Side-chain replacements in a minibinder against a WD40 repeat protein

The target was a WD40 repeat domain-containing protein from Nostocales.

Target sequence: MEATASGDGSVKLWTLDGKLFRTLVGHSAAVWRVAFNQDGKMVASGSGDNTVKLWTLDGKLHKTLKGHTAAIWGVAFSPDGKILASGSVDATVKLWKLDGTEITTLRGHTAAIRQIAISPDGSFIASGGDDNTLILWNLQRILHLDALNYGCKLVQDYLKTNTAVEKGETRAESLRDRLLCNHSQN

Starting binder sequence: SLRAEIAYLVKRAFPKMSDERRAELTQQLIDAYDAERDGDAGAVQLPDADERPPKPTPDATERPGDGNQ

In silico complex, binder last:
């Protein structure tokens, strides 16, 4: 099975002998990039409508990933199929769970991202942009930091509801140190 | 290995670049990453605009088998 991006806003799926198998319709602007997940049962499409769409091969739209503010020029699945990365003209990489949850936004590029890829063992993302940079991102570290930052956010939200504890950035940082909130930011 | 993972990414980004230049870029990325130990990322400045990854085409209807050629 092969997939093609289309300027008409569709994704076309083809059999290996070149016959049209299915047309995935839903984007409102040109599709710039498509990718299969590792088992080939899901397709991601990045579009000039500023969204990524996730499709199953039976043509069902699984999710629309909204958050980018410009066209999506790159999409890639992690090797385990659980994470999608998107690279955009808005100069950001975004990481997504397949349920539509945005994990984080990777900021470092200063111009449109032309291409992204995830390494075969899932440990790195590479992104190349119009800013003449190639950035290598440590995906495993980023996902670990996101998990710790979520725990820190829960503690911070608790501290906001208890004024005796929430006052002073020093106390919040000290509590995060005891909950390991601070070690991953270094 | 770290080198193998990074070399894969460089080859995907620059399929028309010479093997020697890709190896140099791979090493530059490794060095940048090592210099940022415990950081999220390492970055390499590309010296020439011609070494940037190709832009996607606006009418990408003719890209069958991009991953399955």
């Amino acid at each position: 099975m092969e997939a093609t991006a289309s300027g008409d806003g569709s994704v076309k799926l083809w059999t290996l002998d070149g016959k049209l198998f299915r047309t995935l319709v839903g984007h409102s602007a040109a599709v710039w990039r498509v990718a299969f997940n590792q088992d080939g049962k899901m397709v991601a499409s990045g579009s000039g409508d500023n969204t990524v769409k996730l499709w199953t091969l039976d043509g069902k739209l699984h999710k629309t990933l909204k958050g980018h503010t410009a066209a999506i020029w790159g999409v890639a699945f992690s090797p385990d199929g659980k994470i999608l990365a998107s690279g955009s003209v808005d100069a950001t990489v975004k990481l997504w769970k397949l349920d539509g949850t945005e994990i984080t936004t990777l900021r470092g590029h200063t111009a449109a991202i032309r291409q992204i890829a995830i390494s075969p063992d899932g440990s790195f993302i590479a992104s190349g942009g119009d800013d003449n940079t190639l950035i290598l991102w440590n995906l495993q570290r980023i996902l670990h930091l996101d998990a710790l930052n979520y725990g820190c956010k829960l503690v911070q939200d608790y501290l906001k509801t208890n004024t005796a504890v929430e006052k002073g950035e020093t106390r919040a940082e000290s509590l995060r140190d005891r909950l390991l909130c601070n070690h991953s930011q270094n | 290995s770290l080198r193998a993972e990074i070399a894969y990414l460089v080859k995907r980004a620059f399929p028309k670049m010479s093997d020697e230049r890709r190896a140099e870029l791979t090493q530059q990325l490794i060095d940048a990453y090592d210099a940022e130990r415990d950081g999220d990322a390492g970055a390499v400045q590309l010296p020439d605009a011609d070494e940037r990854p190709p832009k996607p085409t606006p009418d990408a209807t003719e890209r069958p088998g991009d991953g399955n050629q």

All structures and binding outcomes here are computer predictions, not measurements.

1. The first variant carried L9E, in the binder's first helix, where leucine packed against target A117, I118, S119, F124 and A126. The replacement was predicted to impair binding, and the starting design remained the parent. The variant could not be placed reliably on the target, so its contacts were unknown. Burying a carboxylate in this largely nonpolar patch was probably costly.

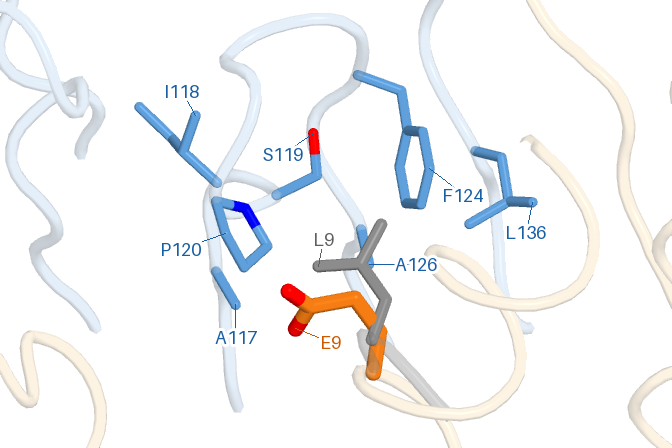
L9E near target A117, I118, S119, F124 and A126, with the old side chain gray, the new one orange and target residues blue. The close-ups each come from a single predicted structure, whose polar contacts are dashed; the description keeps to bonds found in a majority of the models.

2. In the same helix, E5K replaced a glutamate that hydrogen-bonded to target S119 and the D121 backbone, touched F124 and lay near the like charge of D121. Predicted binding was essentially unchanged, and the parent was kept. Lysine formed a salt bridge with target D121 and a hydrogen bond to S123, but these gains may only have offset the lost hydrogen bonds.

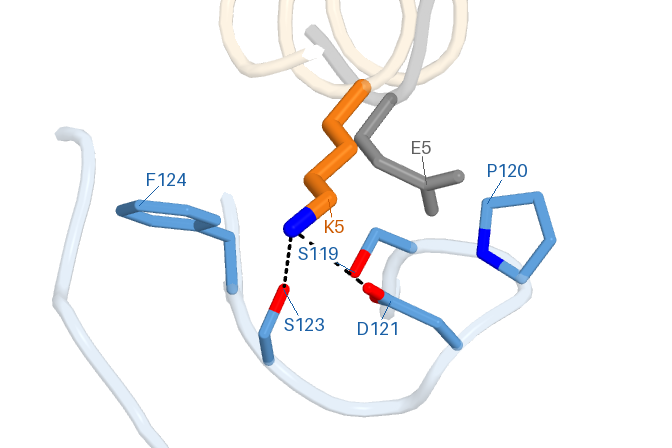
E5K beside target S119, D121, S123 and F124.

3. A13L enlarged a first-helix residue that only grazed target Q115. This variant was expected to be a much stronger binder and became the parent. Leucine packed against target Q115, I116, A117, A126 and S127. It apparently filled space that a methyl group could not reach, burying more nonpolar surface one helical turn from binder L9.

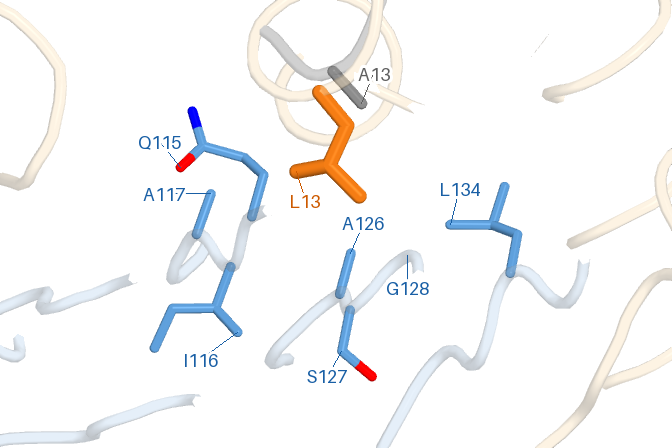
A13L among target Q115, I116, A117, A126 and S127.

4. Y8L removed a first-helix aromatic ring that rested on target S119 and P120. The calculation disfavored the replacement, and it was dropped. Leucine touched only target P120. Binder R12 gained a hydrogen bond to the target I118 backbone, while binder E5 and L13 lost contacts. A branched side chain may have supported the helix here less well than a flat ring.

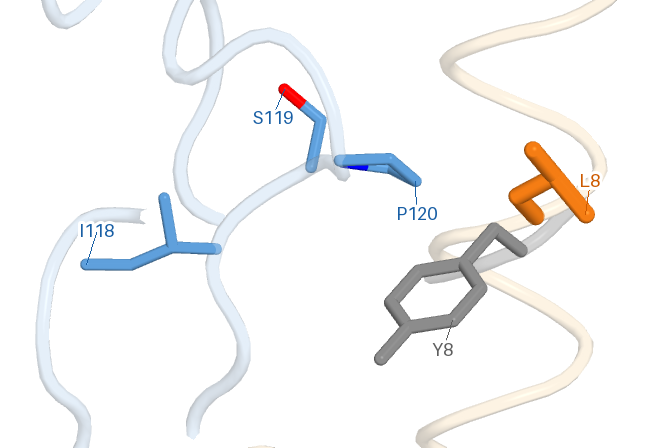
Y8L next to target S119 and P120.

5. P53H altered the binder's long terminal loop, where proline packed on target Q115 and G128 and made a backbone hydrogen bond to R114. The result was a predicted loss, so proline stayed. Histidine preserved the hydrogen bond and packed on target R114 and G128, but no longer on Q115, and binder L13 and R52 also lost packing. The compact, rigid proline probably fitted better beside the helix.

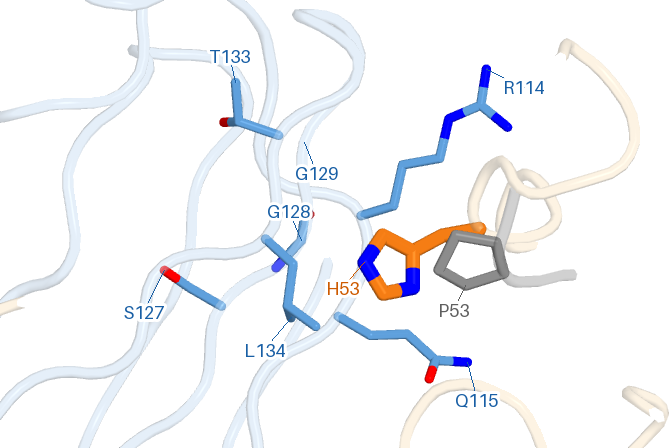
P53H near target R114, Q115 and G128.

6. Q69F changed the binder's last residue, which had no persistent contact with the target. The calculation was essentially indifferent, and the parent stood. Phenylalanine found no steady partner either, so its nonpolar surface presumably had nothing to bury against.

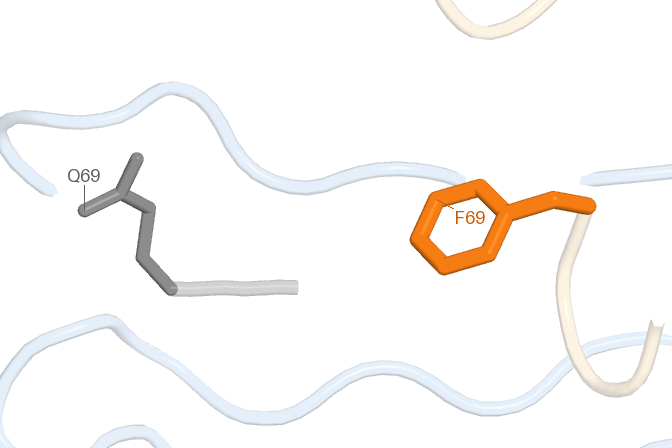
Q69F, with the old binder superimposed on the new pose and no target residue near enough to draw.

7. Q45D lay in the binder's short strand, where the parent's glutamine hydrogen-bonded to target T133. The variant was expected to bind about as well as the parent and was not retained. The shorter aspartate merely brushed target N132 and T133, while binder L46 gained packing on target L134. The side-chain hydrogen bond appeared dispensable, perhaps because this strand attached mainly through its backbone.

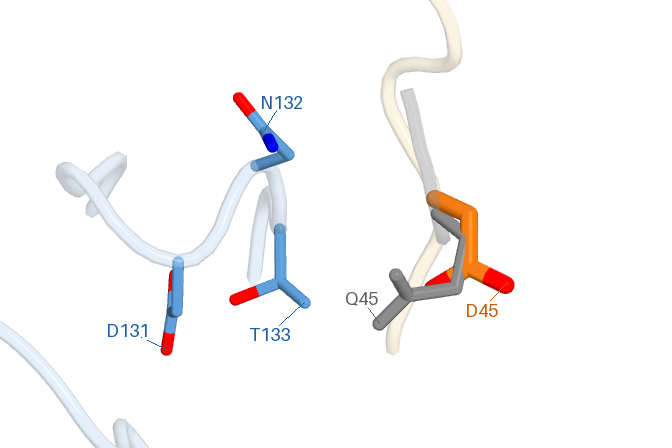
Q45D beside target N132 and T133.

8. Y8F removed only the hydroxyl from the binder tyrosine lying against target S119 and P120. No appreciable change in binding was predicted, and tyrosine was kept. Phenylalanine packed on target P120 alone, as leucine had. The comparison suggested that the ring mattered more than the hydroxyl or the contact with target S119.

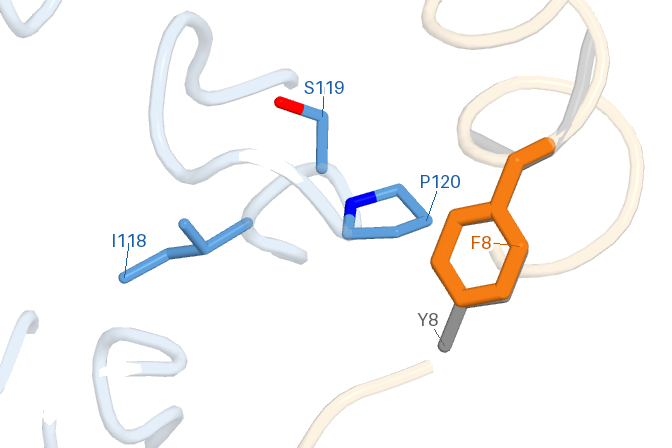
Y8F next to target S119 and P120.

9. In the terminal loop, K55R replaced a lysine that packed on target W73 and R114, close to the latter's positive charge. The calculation rated the variant level with the parent, which was retained. Arginine kept both contacts and added a salt bridge to target D130. The like charge remained nearby, and the new ion pair may have barely repaid the cost of shedding water.

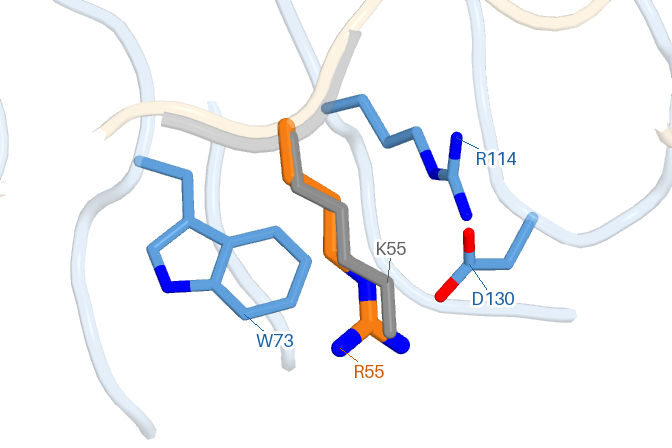
K55R near target W73, R114 and D130.

10. L13T put a small polar side chain in place of the binder leucine that touched target Q115, I116, A117, A126 and S127. It was expected to hurt binding and was discarded. Threonine reached only target Q115, and binder R12 lost its packing on target A117. Like the original alanine, threonine seemed too short to fill the site.

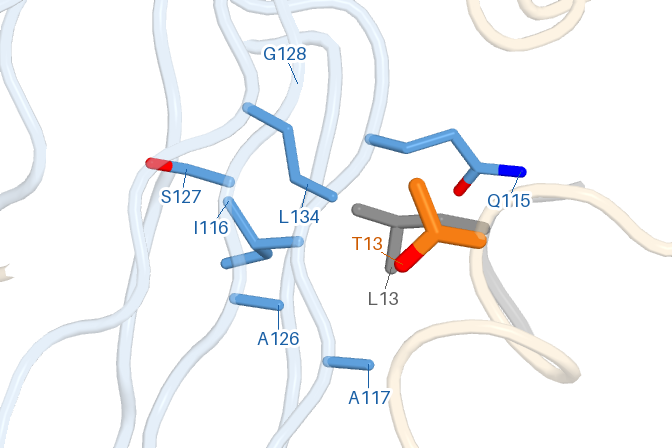
L13T among target Q115, I116, A117, A126 and S127.

11. L9D returned to the binder leucine seated against target A117, I118, S119, F124 and A126. A weaker binder was predicted, so leucine remained. Aspartate hydrogen-bonded to the target S119 backbone and still touched A117 and A126, but lost I118 and F124. As with glutamate, the likely problem was a charge where the target offered mostly nonpolar packing, and the hydrogen bond evidently did not compensate.

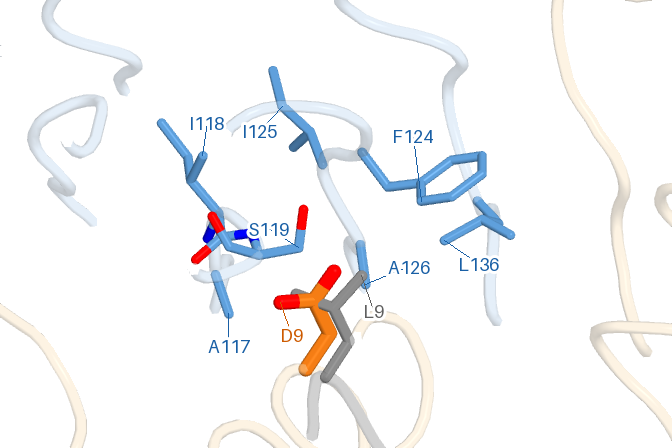
L9D among target A117, I118, S119, F124 and A126.

12. In the binder's second helix, L25F enlarged a leucine that packed on target L134. This was disfavored by the calculation and set aside. Phenylalanine made no lasting contact with the target. Although both side chains were hydrophobic, the rigid ring apparently could not take up the leucine's position against target L134.

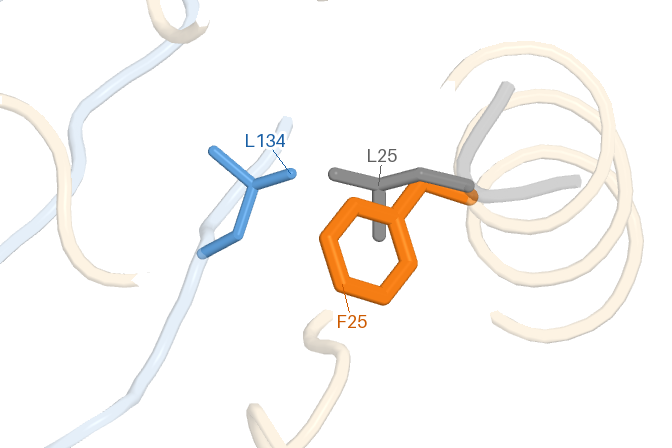
L25F near target L134.

13. Y8Q exchanged the binder tyrosine on target S119 and P120 for a flexible amide. The replacement was predicted to impair binding and was not adopted. Glutamine touched only target P120, and neighboring contacts shifted just as with Y8L. Since leucine, phenylalanine and glutamine all touched that proline, contact alone did not explain their differences; an aromatic ring was probably the useful feature.

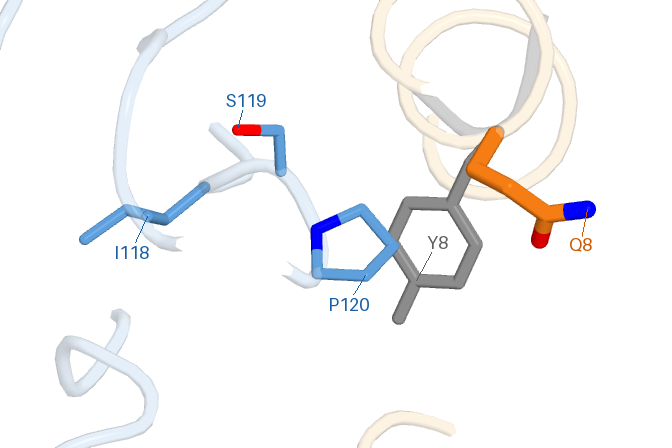
Y8Q next to target S119 and P120.

14. G42V added a side chain to the binder's strand, where glycine made a backbone hydrogen bond with target L136. The outcome was a predicted gain, and this variant became the parent, carrying L13 with it. Valine kept the hydrogen bond and also packed on target L136, although binder Y33 lost contact with that residue and binder E5 lost some contacts too. The added packing and valine's preference for strand conformations may both have helped.

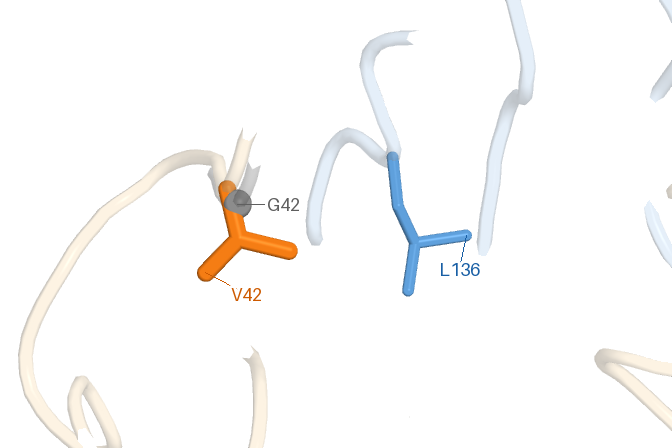
G42V against target L136.

15. One position earlier in the strand, A41I replaced an alanine that packed on target W137. It was expected to hurt binding, and alanine was kept. Isoleucine touched both target I135 and W137, but binder V42 no longer packed on target L136. The extra bulk may have nudged the strand, trading a useful contact for a less useful one.

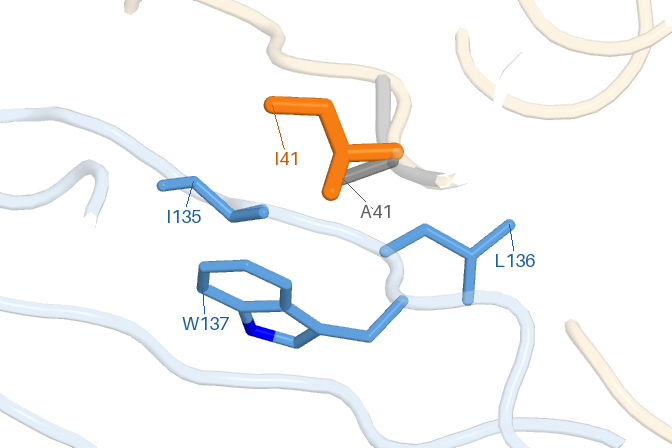
A41I beside target I135, L136 and W137.

16. L13A restored the binder's original alanine, removing the leucine that packed on target Q115, I116, A117, A126 and S127. The calculation strongly disfavored the variant, and the parent was retained. Alanine only skimmed target Q115 and L134, although binder E5 regained its hydrogen bond to target S119. This reversal indicated that filling the site remained important with binder V42 present.

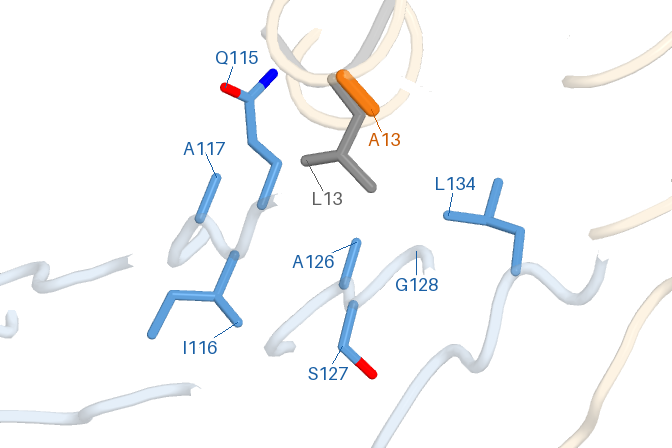
L13A among target Q115, I116, A117, A126 and L134.

17. Near the end of the terminal loop, R63T replaced an arginine that formed a salt bridge with target E2. Predicted binding stayed about the same, and the replacement was not carried forward. Threonine simply packed against target E2, suggesting that this peripheral ion pair contributed little.

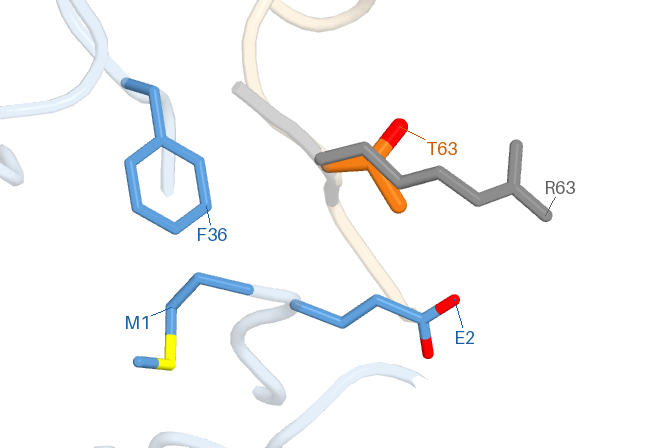
R63T near target M1 and E2.

The best design was the variant from paragraph 14, combining A13L and G42V. It had a confidently modelled interface and was expected to be a much stronger binder than the starting design.

Final binder sequence: SLRAEIAYLVKRLFPKMSDERRAELTQQLIDAYDAERDGDAVAVQLPDADERPPKPTPDATERPGDGNQ

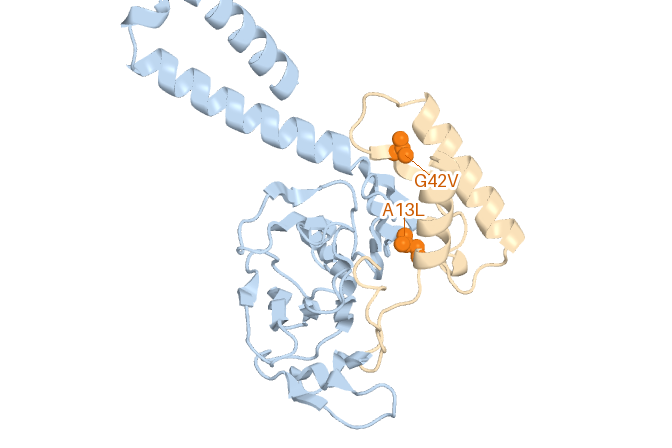
The final complex, with the target pale blue, the binder pale orange and the side chains from A13L and G42V shown as orange spheres.

The predictions favored well-fitted nonpolar packing on the target's strands. Leucines at binder positions 9 and 13 covered the patch around target A117, F124 and A126, and position 8 preferred an aromatic ring against target P120. Target L134 suited leucine at binder position 25. The binder's strand and flanking residues made backbone hydrogen bonds with target N132, L134, L136 and N138, and this region favored valine at position 42 beside a small alanine at 41. In the loop, binder P53 was preferred to histidine near target R114 and Q115.

The predictions argued against acids at binder position 9, short side chains at 13, loss of the ring at 8 and the bulkier replacements tried at 25 and 41. Changing salt bridges or side-chain hydrogen bonds at binder positions 5, 45, 55 and 63 made little predicted difference, as did a hydrophobic residue at the free end.